Side-chain swaps in a nanobody against the CWC22 MI domain

The target was the MI domain of pre-mRNA-splicing factor CWC22 from Debaryomyces hansenii: NYQKTVYLTVMSSMSSDEAVHKLIKLNFKKSNEEKYKNNEILVDMIIKCCSQEKTYSKYYGVIGEKLCSMNKSWHTIFIDTFKKYYSTIHQFETNSLRNIGKFFGHLFASDKLAIERSWNVIR

The starting nanobody, numbered sequentially along its chain, was: EVQLVESGGGLVQPGRSLTLSCAASGSTLRGYVVGWYRQAPGKQRELVAAILSDVTDYADSVKGRFTISRDNAKNSIYLQMNSLRPEDTALYYCARKGNGPSDKDYWGQGTQVTVSS

Computed backbone of the complex, before any changes:
């Protein structure tokens, strides 16, 4: 299934560039609706892989940064996913929360995510 | 309104090359999946090549022979078709795919490529 394919792609790639190239290709033939749905799952899986690491790796932040740089639809997906994780923050273990926080912190610091709208949610 | 205009099609002999061009007006190709599709008589339309940023993908039948490229300054994409075969005969379409379920796809009218002795 798609979730497993994304997991294997992220965990087997040798660089963030390689991972992004492989992930983008997964949906080139898909309808716009299916592509968007799959990209929502893809972002969720990237964050899950990141959250399961012992310590945060920039590998994940750079993947997110590159995706956000491609077009506004990725930007929208990351914002929506940030809101979801923030609203359920109490459900995460301390280590996972730290890694998720560093992931989104990387994106905000890179200026690839809309800071003003994102910070409204944090309040 | 986004308009896509293909050019460069024609009749060529097997083994020869052609370059297709697609010029867009009304909006940018930047940030969208843009590609070449083809439809031969009696067959379904198939993706030939696609590009988003620096990421490209190709149908297996054209890998190593066809190259997609993009010129953002000219708001255009190109398809370099080398070592053409009779099986490449089709109507070739340029398309800009939407970025979400409510975002419209745009298609050109197509340019005919015929590979024949």

All structures and binding outcomes described here were predicted by computer rather than measured.

The first mutant, with A50->L, D54->E and P101->F in the binder, was predicted to bind far more loosely than the starting baseline. In CDR2, A50 had rested on target F28 and D54 had grazed target H21, while P101 in CDR3 lay against target E33 and Y36. No reliable pose remained. Larger side chains may have crowded these contacts, but no single swap could be blamed.

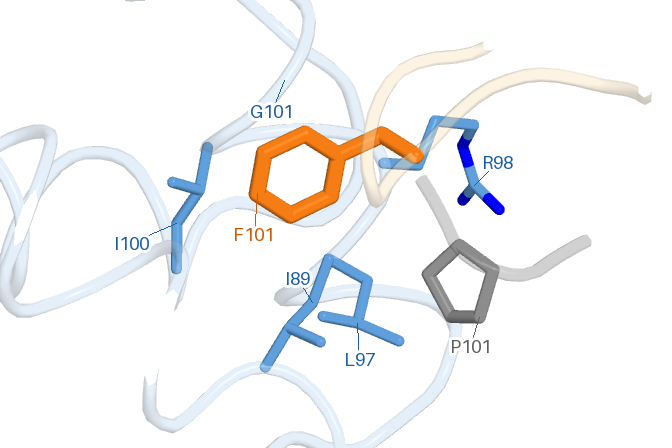
P101->F near target I89, L97 and R98, with the binders superimposed, the old side chain gray, the new one orange and target residues blue. Here and below, any dashes link polar atoms that lie close in one sampled model; the text goes by what most predictions agree on, which may be fewer bonds.

The computed verdict on R30->S, V33->I and S53->G was slightly weaker binding. Binder positions 30 and 53 made no lasting contact before or after. In CDR1, V33 had only brushed target F28 and K35, and isoleucine settled against F28, but binder V55 lost its packing on target K25. One contact seemed to have been bought with another.

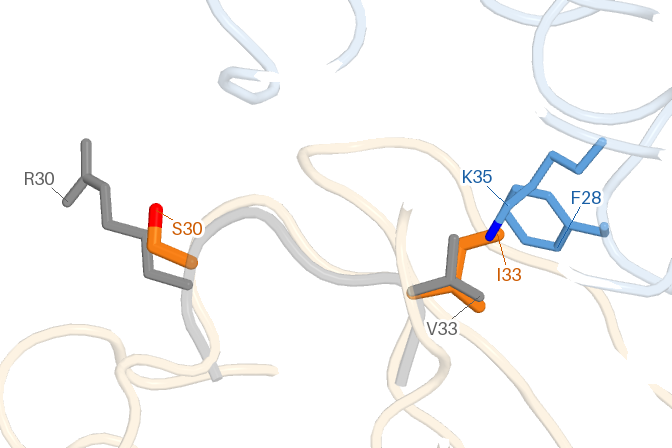
V33->I and R30->S, with target F28 and K35.

With G31->D, K97->F and N99->L, the binder was expected to hold the target much more loosely. The backbone of G31 had hydrogen-bonded to target N71, while K97 and N99 skimmed a largely polar patch including target N32, K35 and S73. The mutant could not be placed with confidence, perhaps because greasy side chains suited that patch poorly.

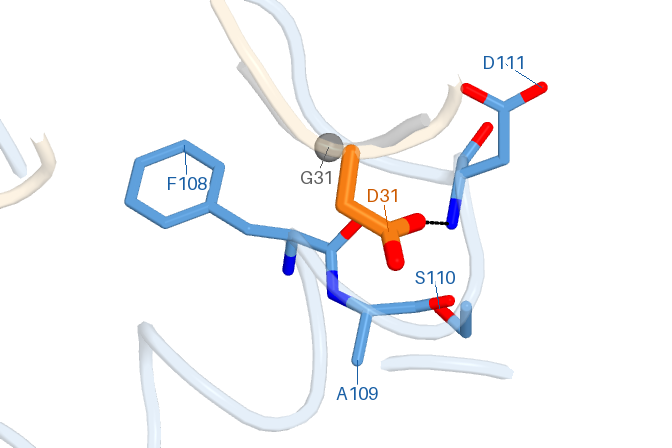
G31->D with target F108, A109, S110 and D111, the binders superimposed.

As far as predicted binding went, V33->G, N99->Y and P101->R were very detrimental. They removed the valine beside target F28, added bulk near target Y36, and replaced the proline lying on target E33 and Y36. No dependable pose emerged. Proline restricts a backbone, so its loss may also have loosened CDR3.

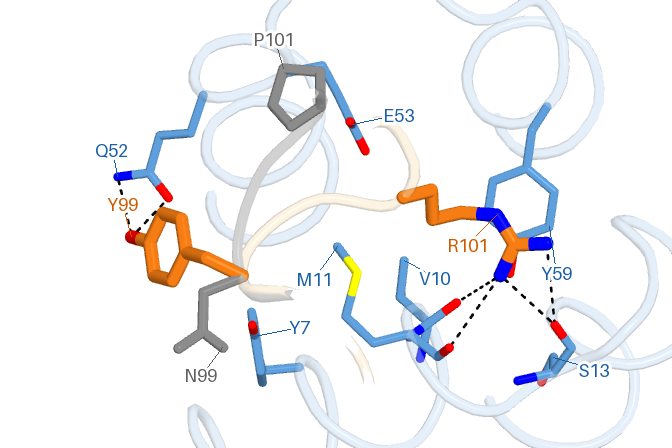
P101->R and N99->Y with target Y7, M11, Q52 and Y59, the binders superimposed.

V55->L alone came out far looser than the baseline in the prediction. This CDR2 valine had nestled among target H21, I24, K25 and F28, and with leucine the docking became uncertain. Since both are hydrophobic, shape was the likely issue: valine is short and branches next to the backbone, whereas leucine carries its bulk farther out.

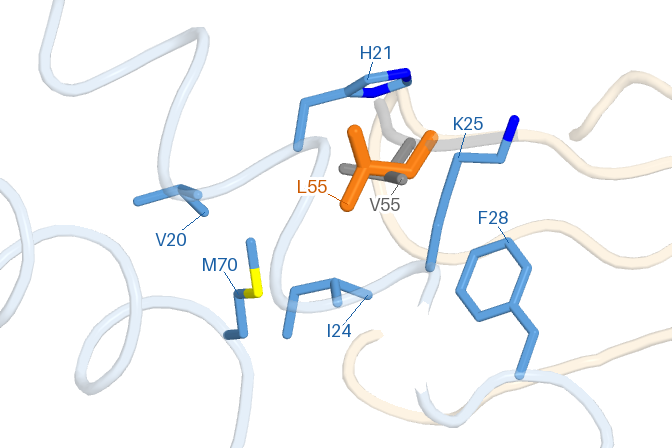
V55->L among target H21, I24, K25 and F28.

The verdict on A50->V, V55->W and G98->N was much worse modelled binding, with no credible pose. Binder A50 and V55 had both leaned on target F28, and the G98 backbone had hydrogen-bonded to target K35. Every swap added volume. Tryptophan was a natural suspect where even leucine had failed, although its effect was not isolated.

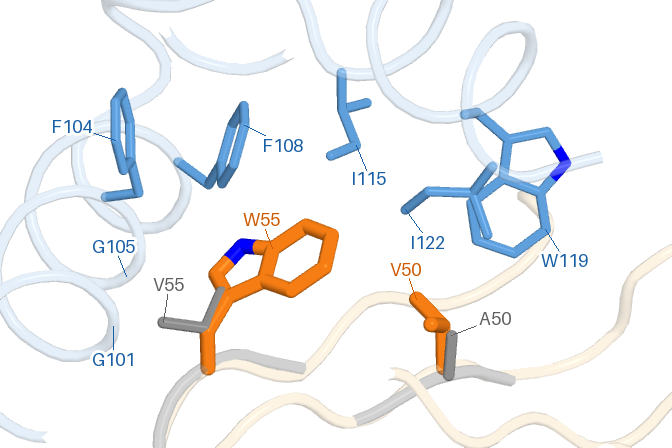
V55->W and A50->V with target F104, F108 and W119, the binders superimposed.

Given G31->T, L52->P and D105->I, the binder was predicted to grip far more weakly. L52 in CDR2 had covered the hydrophobic cluster of target I24, F28 and M70, while G31 and D105 had hydrogen-bonded to target N71 and N32, respectively. Proline lacks leucine's reach and an isoleucine side chain cannot hydrogen-bond, so either could explain why no convincing complex formed.

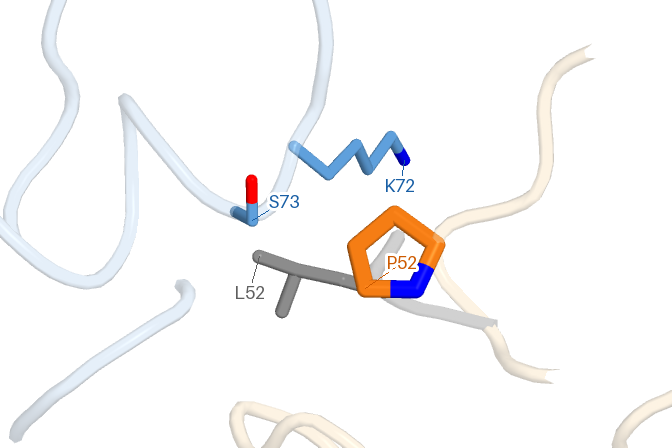
L52->P with target K72 and S73, the binders superimposed.

For computed binding, D103->Q was severely detrimental by itself. This CDR3 aspartate had bonded to target N32 through its backbone, which glutamine could in principle do too, yet the pose was no longer trustworthy. The contacts did not explain this, though the lost negative charge may have mattered.

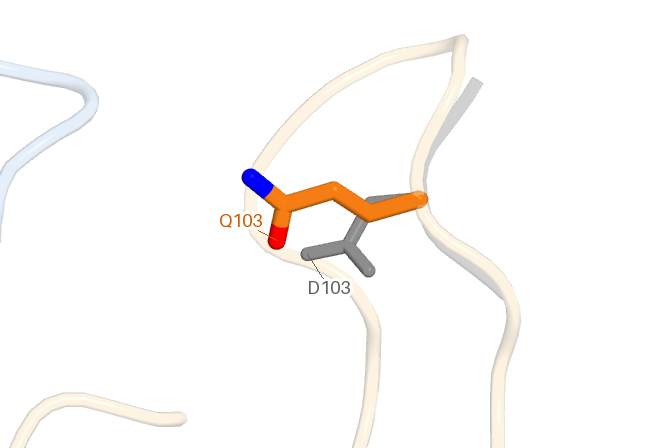
D103->Q, with no target residue near enough to draw.

The mutant carrying A50->I, N99->L and P101->L was flagged as probably far looser than the baseline. It put larger aliphatic groups where alanine had met target F28 and where asparagine and proline had bordered target Y36. It found no secure placement, suggesting that added hydrophobicity was no substitute for fit.

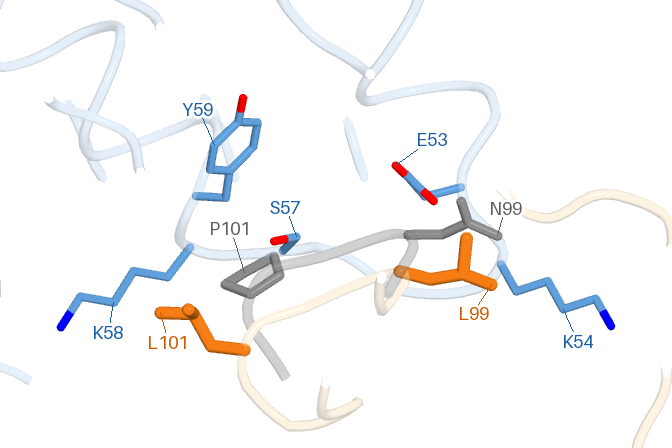
N99->L and P101->L with target E53, K54, K58 and Y59, the binders superimposed.

For D57->F, K97->T and N99->T, the verdict was a steep fall in predicted binding. D57 in CDR2 had sat against target F28, and the two CDR3 residues had touched the target only lightly, around N32 and N71. An aromatic partner for F28 might look attractive, but in this company it yielded no well-defined complex.

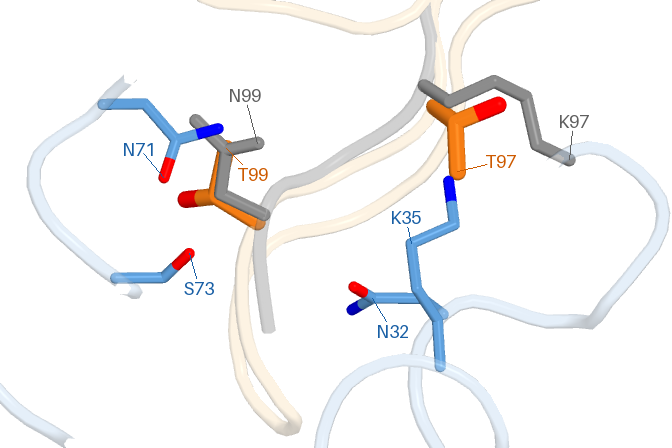
N99->T and K97->T, with target N32, K35, N71 and S73.

With N99->D, G100->N and S102->D, the modelled binder held on much more loosely and lacked a reliable pose. Little direct contact had been at stake, since N99 and G100 only skirted the area around target Y36 and S102 had no steady partner. The extra charges or the loss of glycine's flexibility may have reshaped CDR3.

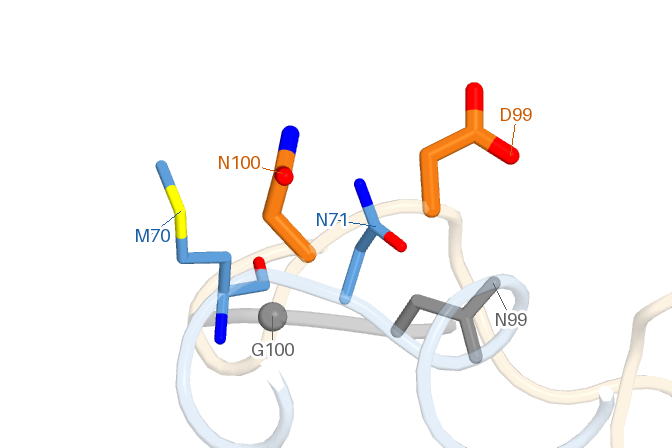
N99->D and G100->N with target M70 and N71, the binders superimposed.

As far as predicted binding went, D103->E was slightly beneficial, and this mutant became the baseline. Glutamate kept the backbone hydrogen bond to target N32, and no new contact accounted for the small gain. Because the similarly sized but neutral glutamine had fared so badly, charge appeared to matter more here than length.

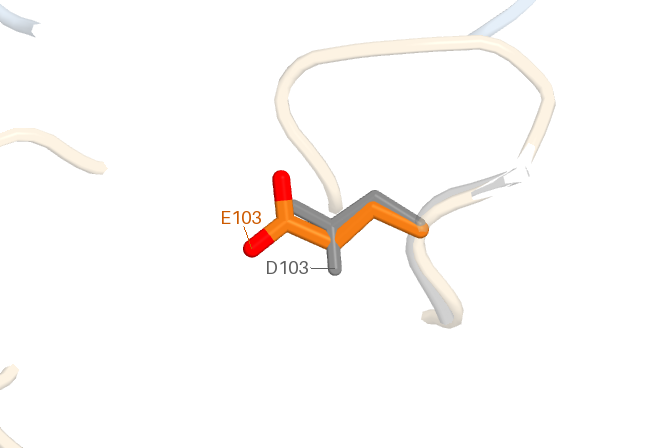
D103->E, with no target residue within drawing range.

T56->A was probably indistinguishable from the new baseline in computed binding, and was not kept. The backbone of this CDR2 threonine had hydrogen-bonded to target K25, whereas alanine merely brushed target H21, K25 and F28. Binder D57 gained a salt bridge to K25, and framework L47 slipped off target K29. The gains and losses apparently cancelled.

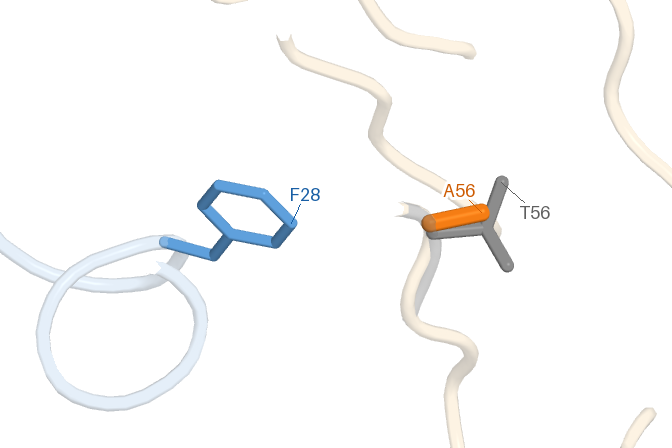
T56->A beside target F28.

The predicted verdict on G31->A, V55->N and G100->A was much weaker binding. Both glycines, one bonded to target N71 and one near target N32 and Y36, acquired methyl groups, and a polar amide replaced the valine against target I24 and F28. The pose became doubtful, consistent with the sensitivity of binder position 55, though the alanines may have contributed.

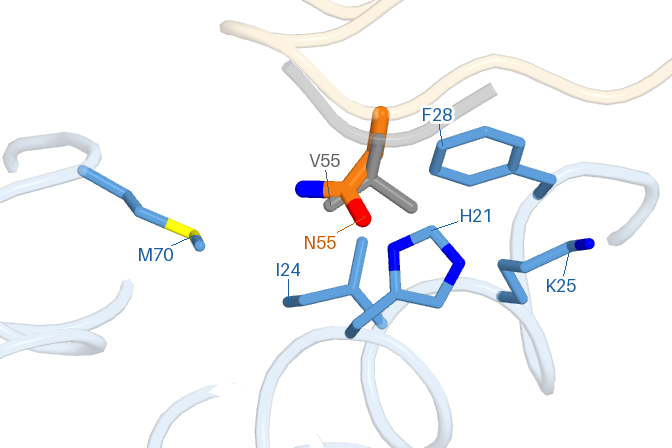
V55->N among target H21, I24, K25, F28 and M70.

With G31->D, S53->G and G100->Y, the binder was expected to bind about as well as the baseline, which stayed in place. It docked differently, however. Position 31 lost its backbone bond to target N71, the previously unengaged position 53 grazed target K4, and position 100 left target N32 and Y36 for a glancing touch on Q52. This said little about how the swaps suited the original site.

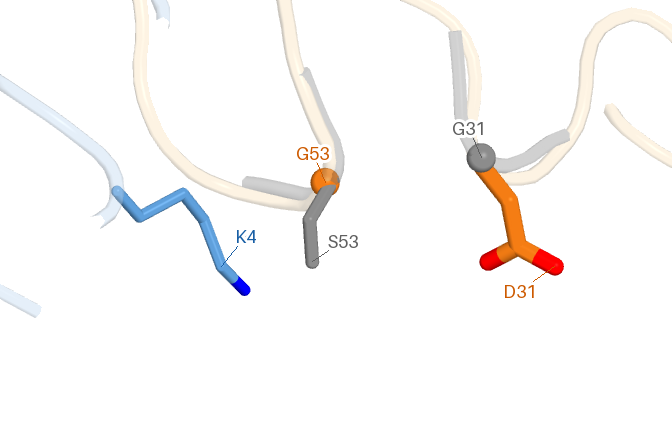
G31->D and S53->G with target K4, the binders superimposed.

For modelled binding, R30->S, G100->R and E103->D were plainly beneficial, and all three were carried forward. Where glycine had hardly reached the target, R100 lay along target Y36 and hydrogen-bonded to target T76. Binder position 30 still had no steady contact, and the restored D103 only brushed target N32, without the backbone bond. Arginine was thus the likeliest source of the gain, though it was not tested alone.

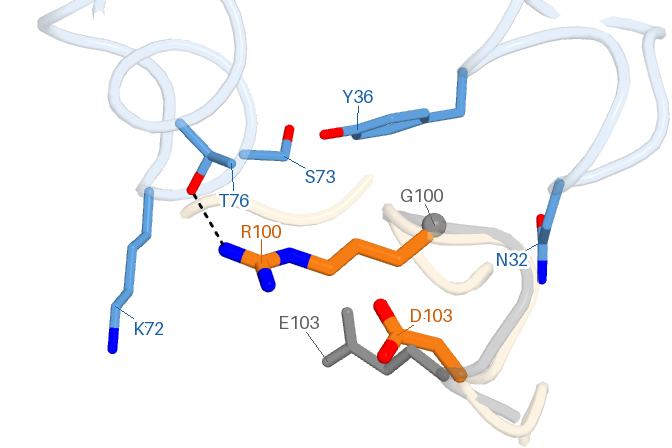
G100->R and E103->D, with target N32, Y36, K72, S73 and T76.

A50->V, N99->M and D103->W together were predicted to be far looser than this baseline. They enlarged the alanine on target F28, replaced the asparagine near target K35 and Y36, and removed the acid beside target N32. No believable pose survived, echoing earlier mutants with a bigger residue at binder position 50 or a neutral one at 103.

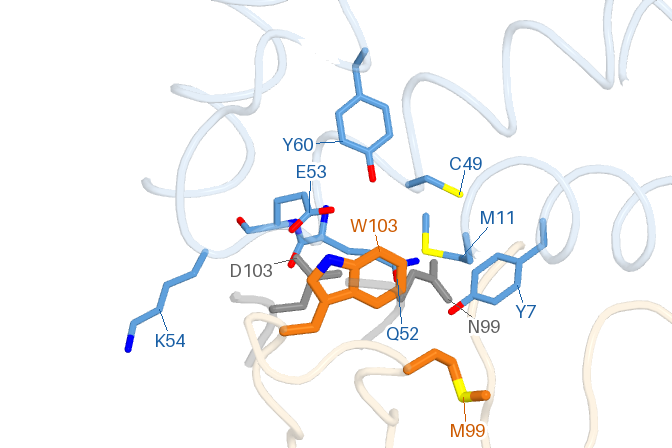
D103->W and N99->M with target Y7, M11, Q52 and Y60, the binders superimposed.

The verdict on V33->E, N99->G and R100->Y was improved predicted binding, and this mutant became the baseline. Binder E33 kept the packing on target F28 that valine had by then acquired, and added a salt bridge to target K35. Y100 preserved arginine's contact with target Y36 and its hydrogen bond to T76, while also lying against target K72, S73 and T76 and bonding to the K72 backbone. G99 touched little, but may have let the loop seat the ring. Binder L47 gained contact with target F28, and G98 lost its bond to target K35. The credit could not be divided among the swaps.

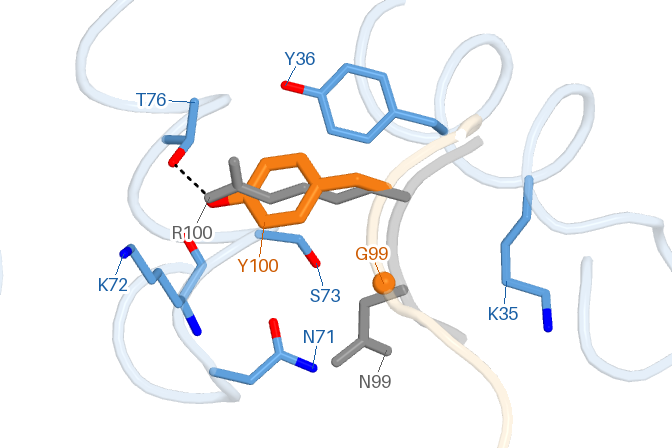
R100->Y and N99->G, with target K35, Y36, K72, S73 and T76.

With G31->D, Y100->G and D103->E, the binder was computed to bind much more loosely, and the baseline stood. Glycine gave up the tyrosine's packing and hydrogen bonds, D31 lost the backbone bond to target N71, and position 103 stayed marginal. Binder L47 left target F28 and K29, and D57 left target K25. New contacts from binder L52 to target N71 and from the G99 backbone to target S73 evidently did not compensate. Losing the ring was probably costly, though D31 may have shared the blame.

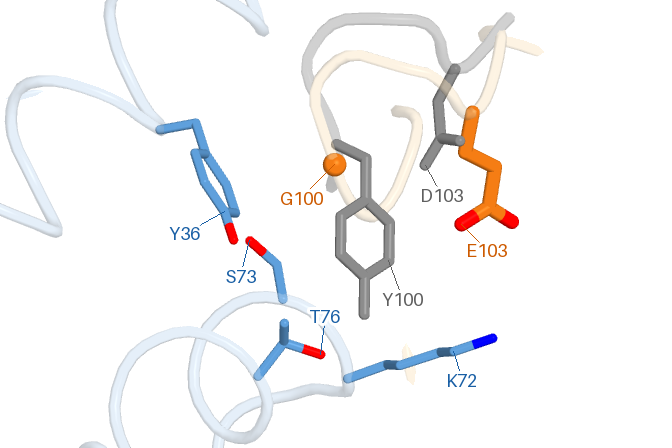
Y100->G and D103->E, with target Y36, K72, S73 and T76.

The best design overall, predicted to bind far better than the start and with a confidently modelled interface, carried the net swaps R30->S, V33->E, N99->G and G100->Y: EVQLVESGGGLVQPGRSLTLSCAASGSTLSGYEVGWYRQAPGKQRELVAAILSDVTDYADSVKGRFTISRDNAKNSIYLQMNSLRPEDTALYYCARKGGYPSDKDYWGQGTQVTVSS

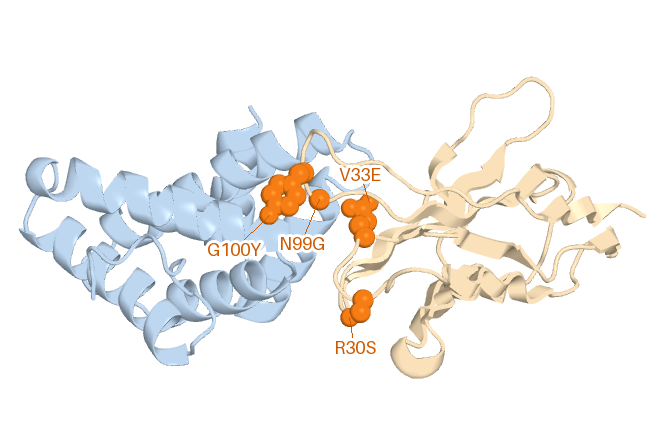
The whole final complex, with the target pale blue, the binder pale orange and side chains that differ from the start as orange spheres.

The predictions favored a binder that fitted closely around target F28, using E33, L47, A50, L52, V55 and D57, with L52 and V55 also covering target I24. Compact valine suited binder position 55, where leucine alone was enough to unsettle the complex. Alanine looked safest at 50, although larger residues were only tried alongside other swaps. Glutamate seemed to suit binder position 33 because its methylenes could rest on target F28 while its carboxylate met target K35.

In CDR3, the predictions favored a large side chain at 100 that could both pack and hydrogen-bond between target Y36 and T76. Arginine served, and tyrosine, accompanied by binder E33 and G99, engaged the site more fully. The best design also retained P101 against target E33 and Y36, the G31 backbone bond to target N71, and the bond from D105 to target N32. An acidic residue was preferred at binder position 103 despite its scant contact. Binder D54 remained near the like-charged target D17, a possible liability that was never tested separately.

What the predictions disfavored was extra bulk in the snug CDR2 patch and loss of the charge at 103. Combinations that replaced binder L52 or P101, stripped the side chain from 100, or put a large hydrophobic residue at 99 also fared badly.